Client: The only methionine in this site sits on a loop of the target, PTS sugar transporter subunit IIB from Mediterraneibacter.

The target is: MQGRPVKILIACGSGIATSTLAAQGVREICEERGIEAVIQKSNMSEVMSKASQVDIVFTTNMYREELPVPLMSVTALITGIGEEAVKKKCGDLLEEVASKI

My starting nanobody is: DVQLVESGGGLVQAGGSLGLSCAASGTISSNDIMGWYRQAPGKQREMVATSVRGRRTIYADSAKGRFTISRDNAKNTVYLQMNSLKPEDTAVYYCNYEYVDEDDEWHNYWGQGTQVTVSS

In silico complex, binder last:
């Protein structure tokens, strides 16, 4: 049972197009799964400082640091390579996170 | 290394149309994204339209309904059809090529830009 919107951080290292495509992809997954979410964008340098204030982090770049919340790459949502597998995994993870808040 | 060859651009009256094209050559990635950005005098460069190998497209709000991006994957060429042009569309238009490498790092290449001028 979801008591509030899931707070999502999308971290991107490059330009406007990649962050927009990633956010669009994640938003579509949330809509398909009936998950209410609030999406915030950041650059990769802000991830550690912002991670404690969100429920889950999605990245489009390599990120090796440990975070206090789940972390998943969503680059496949942009490139389309392996997209269906990533959409399923992303949606399943979001449902799990939503059930715990 | 990717080379971009842009064509199109020029002077057009308000309400008119103009088509741009950009061919990419060199080391082409299957993970690439091509698109068009623009920069007007005194303003920051902004995204206009982007195509993920023809599968997905995004448009800036200012372009929706008037501009159409398309891509020929066999030619690695992206096109921007601009209709119902307005003076505020006046800018240098840049072709952009992005790809992601095996380490999830994004790389960017830019064309030299082509001037589009829309007279009132």
């Amino acid at each position: 049972m979801q008591g509030r919107p899931v707070k999502i951080l999308i971290a991107c290292g490059s330009g406007i197009a990649t962050s927009t495509l990633a956010a669009q992809g994640v938003r579509e997954i949330c809509e398909e799964r009936g998950i209410e979410a609030v999406i915030q964008k950041s650059n990769m340098s802000e991830v550690m400082s912002k991670a404690s204030q969100v429920d889950i982090v999605f990245t489009t770049n390599m990120y090796r640091e440990e975070l206090p919340v789940p972390l998943m790459s969503v680059t496949a949502l942009i490139t389309g390579i392996g997209e269906e597998a990533v959409k399923k995994k992303c949606g399943d993870l979001l449902e799990e996170v939503a059930s715990k808040i | 290394d990717v080379q971009l060859v842009e064509s199109g651009g020029g002077l057009v009256q308000a309400g008119g149309s103009l088509g741009l094209s950009c061919a990419a050559s060199g080391t082409i990635s299957s993970n690439d994204i091509m698109g068009w950005y623009r920069q007007a005098p005194g303003k920051q460069r902004e995204m206009v339209a982007t195509s993920v190998r023809g599968r997905r497209t995004i448009y800036a709000d200012s372009a929706k309904g008037r501009f159409t991006i398309s891509r020929d994957n066999a030619k690695n060429t992206v096109y921007l059809q601009m209709n119902s042009l307005k003076p505020e569309d006046t800018a240098v238009y840049y072709c952009n090529y992005e790809y992601v490498d095996e380490d999830d790092e994004w790389h960017n290449y830019w064309g030299q830009g082509t001037q589009v001028t829309v007279s009132s």

Consultant: Every structure and outcome here is a computed prediction about the interface, not a measurement. Numbering is sequential along each chain. Each step mutates the template, meaning the best nanobody so far.

Client: In CDR2, V52 rests against the target's L21 and T79. Is V52N a good idea or a bad one?

Consultant: A bad one; predicted binding drops. The variant has no reliable placement, but a polar amide probably suits that greasy spot less than valine does.

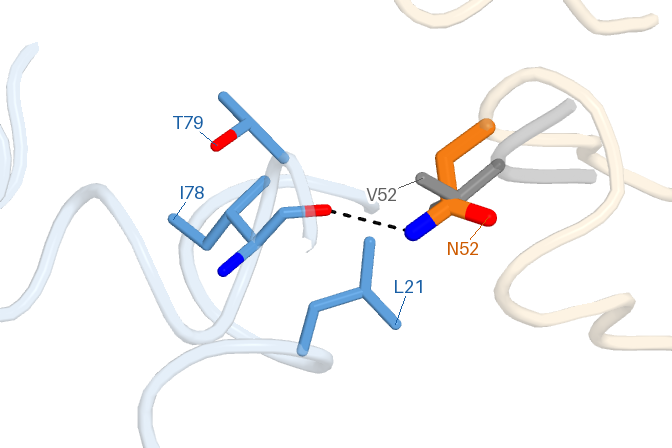
V52N beside target L21, I78 and T79, with the old side chain gray, the new one orange and target residues blue. These views use one predicted model apiece and draw its polar contacts as dashes; the description keeps to bonds found in a majority of the models.

Client: N31 in CDR1 touches target T79, while D104 in CDR3 meets target N61 and M62 and hydrogen-bonds to S73. Does N31I/D104I make a stronger partner?

Consultant: Yes, it is predicted to, and it becomes the template. I31 still touches T79. I104 lies against target N61, M62 and T75 and forms a backbone-to-backbone hydrogen bond with M62. The binder's R55 also trades its hydrogen bond to target T79 for packing and a salt bridge with E83. Added hydrophobic surface may help, though neither mutation can take the credit alone.

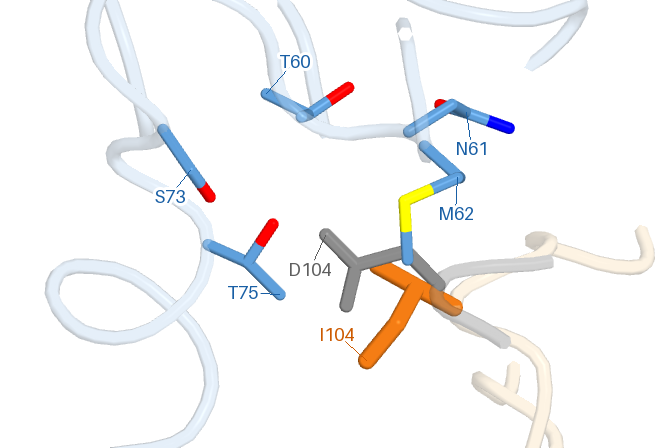
D104I with target T60, N61, M62, S73 and T75.

Client: My budget covers only improvements. I33 in CDR1 grazes target A17, T18, L21 and I78. Does I33R qualify?

Consultant: It doesn't; modelled binding falls sharply, with no dependable pose. A long, charged side chain probably fits poorly in this mostly nonpolar space.

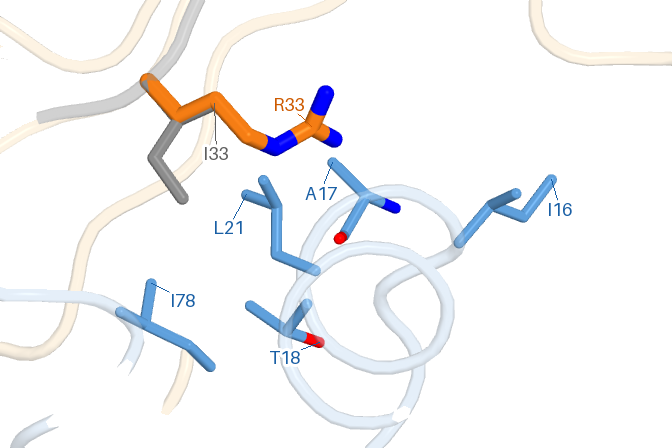
I33R laid onto the earlier design's pose, near target I16, A17, T18, L21 and I78.

Client: W106 in CDR3 nestles among target T18, T60, T75, I78 and T79, hydrogen-bonding to the T60 backbone. Is changing it along with the lightly engaged I33, as I33V/W106I, a good idea?

Consultant: No, expected affinity drops, and the new contacts are uncertain. Isoleucine lacks tryptophan's broad ring and side-chain hydrogen-bond donor, a plausible cost, but I33V may contribute too.

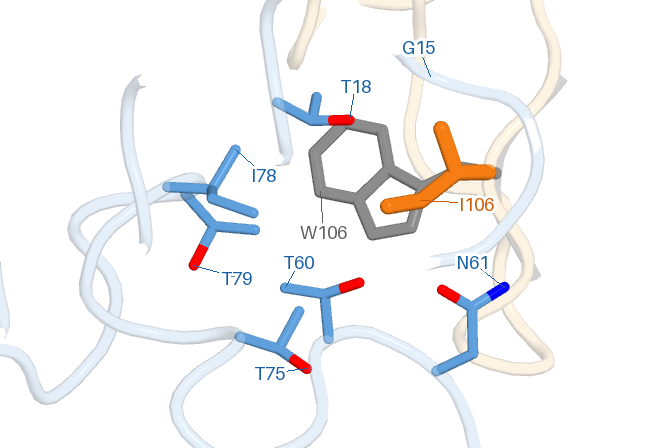
W106I among target G15, T18, T60, N61, T75, I78 and T79.

Client: I58 in CDR2 contacts target L21 and Q24, and E98 in CDR3 skims target G15 through T18. Could you check whether I58V/E98W gives a stronger partner?

Consultant: It gives a weaker one in the prediction, with no settled pose. Valine may lose packing, or tryptophan may crowd the start of the target's helix; the effects can't be separated.

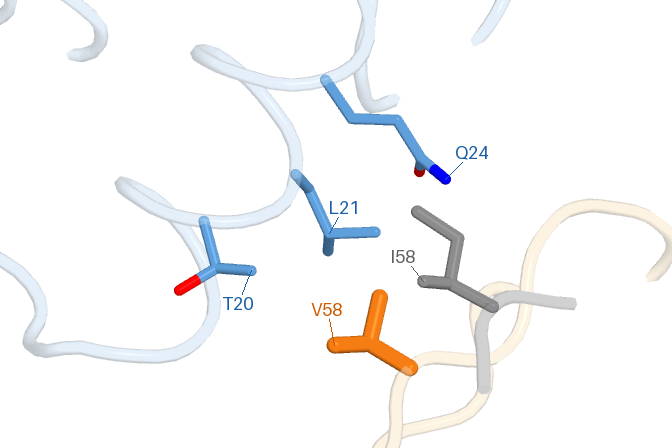
I58V beside target T20, L21 and Q24.

Client: V100 in CDR3 only just reaches target T79. Does V100L earn a place in the budget?

Consultant: It does; computed binding rises greatly, making this the template. L100 packs against target T75. The binder's E98 gains a hydrogen bond to target T18 and its N108 meets target G15, while I58 leaves target Q24. The longer side chain may seat the whole loop better.

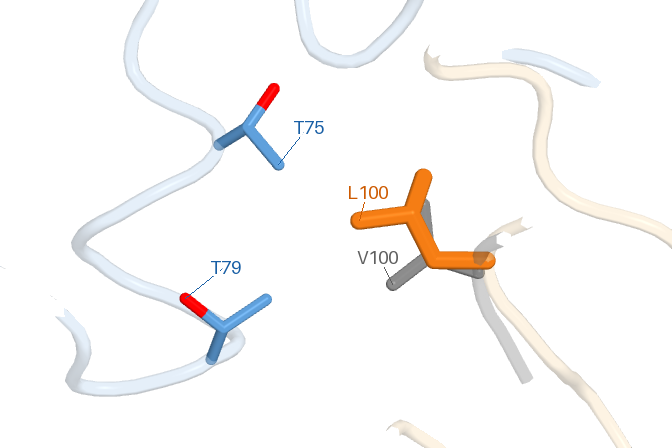
V100L with target T75 and T79.

Client: I104 leans on target N61 and M62, with that backbone bond to M62. Going back with I104D: good idea or bad?

Consultant: Bad; predicted binding declines. The backbone bond survives but both packing contacts go, suggesting that the side chain's fit matters.

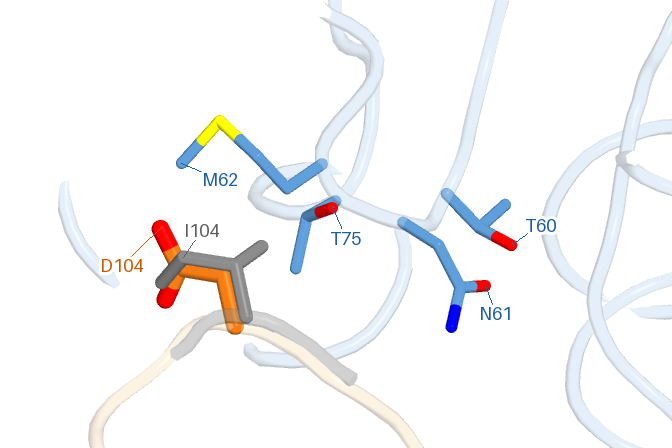
I104D near target T60, N61, M62 and T75.

Client: From those same contacts, would I104L give the target a stronger partner?

Consultant: No, a weaker one is expected. Leucine keeps the bond and packing with target M62 but loses N61. Hydrophobicity alone seems insufficient, and isoleucine's branching near the backbone may fit better.

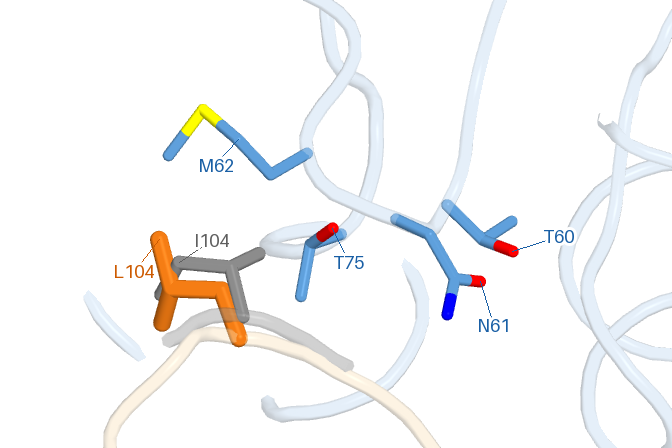
I104L near target T60, N61, M62 and T75.

Client: R55 in CDR2 hydrogen-bonds to the target's I78 backbone, touches T79 and G80, and forms a salt bridge with E83. Does R55G qualify for funding?

Consultant: It qualifies; modelled binding goes up, and the template now includes it. Glycine makes no lasting contact, but the binder's R56 picks up target E83, V52 meets target T79, and E98 bonds to the target's I16 backbone. Removing one of two adjacent arginines may let the loop settle while the other supplies the charge.

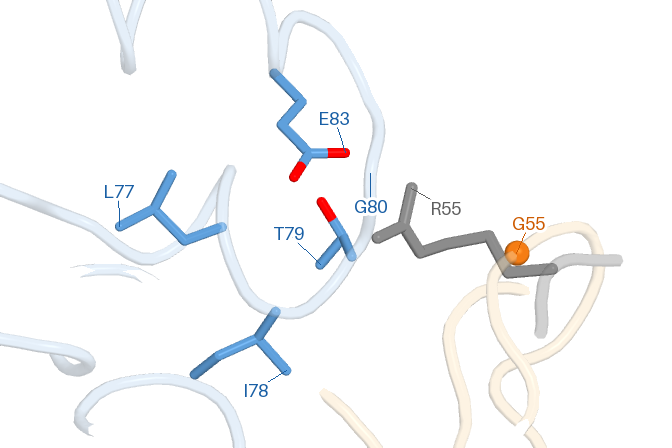
R55G with target L77, I78, T79, G80 and E83.

Client: E98 now sits against target G15 and A17, hydrogen-bonding to T18 and the backbones of I16 and A17. Is E98Q a good idea?

Consultant: A bad one; predicted affinity plunges. Q98 bonds to target S14 instead, and the binder's N108 and W110 lose target G15 and I16. Backbone NH groups exposed at the start of a helix welcome negative charge, which likely makes neutral glutamine a poor substitute.

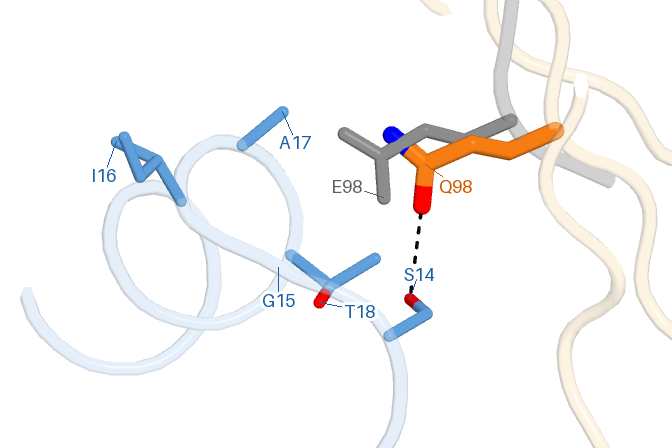
E98Q beside target S14 through T18.

Client: R56 in CDR2 lies on target L21 and pairs with E28 and E83, while I104 holds target N61 and M62. Is R56Y/I104L a stronger partner than the template?

Consultant: No, a far weaker one, as computed. Y56 merely brushes target L77 and I78, and L104 keeps only M62. The binder's I31 and V52 lose target I81 and T79. I104L was unfavorable alone, and losing the salt bridges probably adds to the damage.

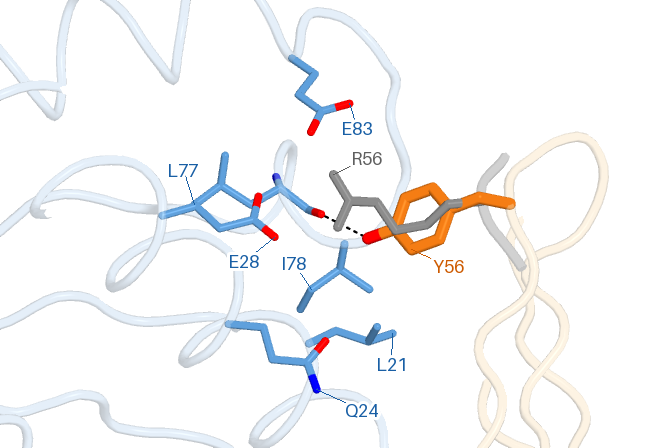
R56Y with target L21, Q24, E28, L77, I78 and E83.

Client: I33 still sits lightly against target A17, T18, L21 and I78. Does I33H make the budget?

Consultant: It doesn't; expected binding falls steeply. Histidine packs against T18 and L21 and hydrogen-bonds to T18, but the binder's E98 loses its bonds to the target backbone. The new contacts appear to displace more valuable ones.

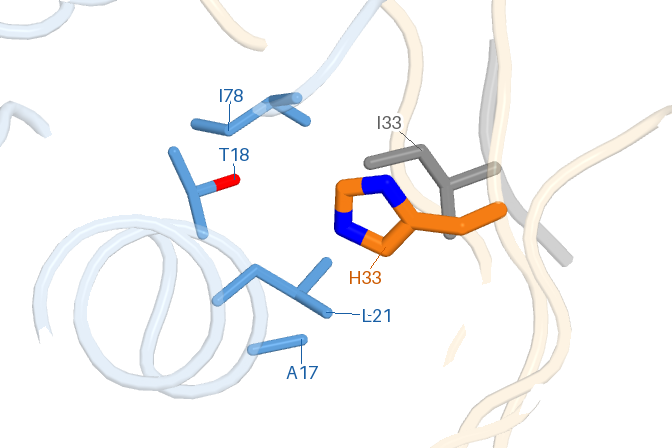
I33H among target A17, T18, L21 and I78.

Client: N96 in CDR3 has just a glancing contact with target A17. N96S: good move or bad?

Consultant: Bad; binding drops in the model. Serine has no stable contact, and the binder's E98 loses its bond to target T18. N96 may help position that glutamate.

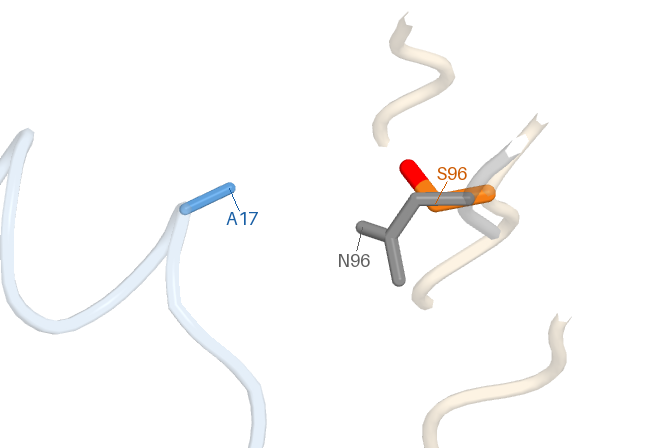
N96S beside target A17.

Client: D103 in CDR3 grazes target M62, and I33 has its usual light contacts. Would I33L/D103F be a stronger partner?

Consultant: No, it is predicted to be weaker. L33 packs against target A17 and I78, while F103 hardly reaches M62. The binder's T50 and L100 gain packing, yet E98 again loses its bonds to the target backbone. That may explain the loss, though neither mutation is isolated.

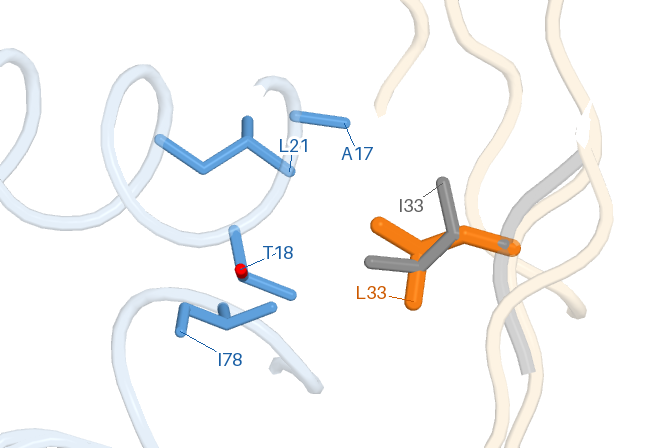
I33L among target A17, T18, L21 and I78.

Client: I33D/I104L changes both that lightly touching isoleucine and the one on target N61 and M62. Is it worth my budget?

Consultant: No, computed binding goes far down, and no trustworthy pose emerges. Beyond the cost of I104L, aspartate may be poorly tolerated in nonpolar surroundings.

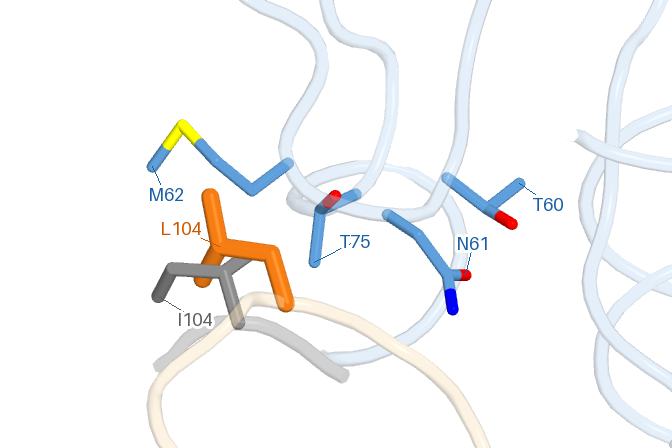
I104L laid onto the earlier design's pose, near target T60, N61, M62 and T75.

Client: With G55 in the template, I104 still contacts target N61 and M62. Is I104D a good idea here?

Consultant: No, predicted binding drops again. Aspartate keeps the bond and packing with M62 but loses N61, and the binder's E98 loses its bond to target I16. Lost N61 packing recurs in the single replacements of I104, so it is a likely contributor.

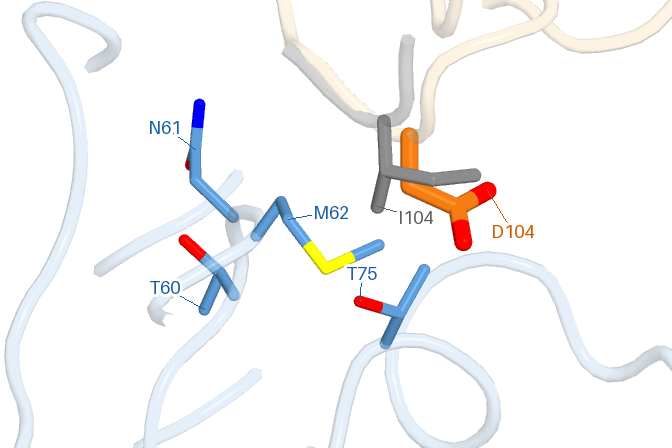
I104D with target T60, N61, M62 and T75.

Client: I58 rests on target L21. Could you check whether I58L makes a stronger partner?

Consultant: It makes a roughly equivalent one by prediction, so the template keeps I58. Leucine also rests on L21 and apparently does the same job.

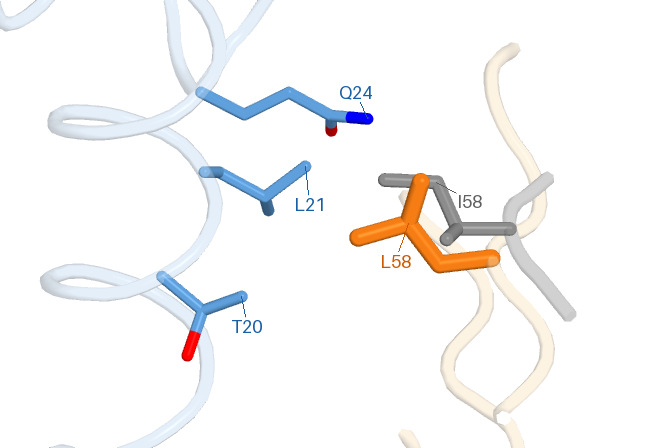
I58L beside target T20, L21 and Q24.

Client: Which design comes out best overall?

Consultant: N31I/R55G/V100L/D104I, predicted to bind far better than the start, with a confidently modelled interface.

Its sequence is: DVQLVESGGGLVQAGGSLGLSCAASGTISSIDIMGWYRQAPGKQREMVATSVRGGRTIYADSAKGRFTISRDNAKNTVYLQMNSLKPEDTAVYYCNYEYLDEDIEWHNYWGQGTQVTVSS

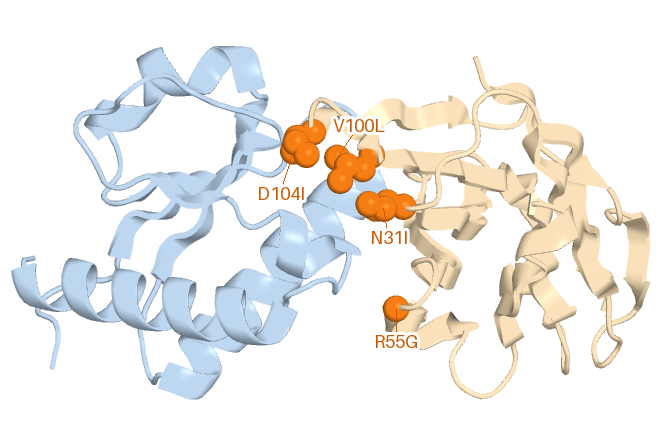
The final complex, with the target pale blue, the binder pale orange and side chains that differ from the start as orange spheres.

Client: What does this target want from a binder?

Consultant: The predictions favor glutamate at binder position 98, facing the helix start at target I16 to T18, with I33 and N96 apparently supporting it. They favor isoleucine at 104 against target N61 and M62, and leucine at 100, although its T75 contact doesn't persist. The binder's R56 pairs with target E28 and E83, and its W106 spans target T18, T60, I78 and T79. Both look worth keeping, though each is changed only alongside another mutation.

Around target L21, T79 and I81, the favored design has aliphatic side chains at 31, 52 and 58, with either isoleucine or leucine at 58, and glycine in place of arginine at 55. The predictions argue against asparagine at 52, aspartate or leucine at 104, bulky or charged replacements at 33, and new contacts gained at the expense of E98's hydrogen bonds.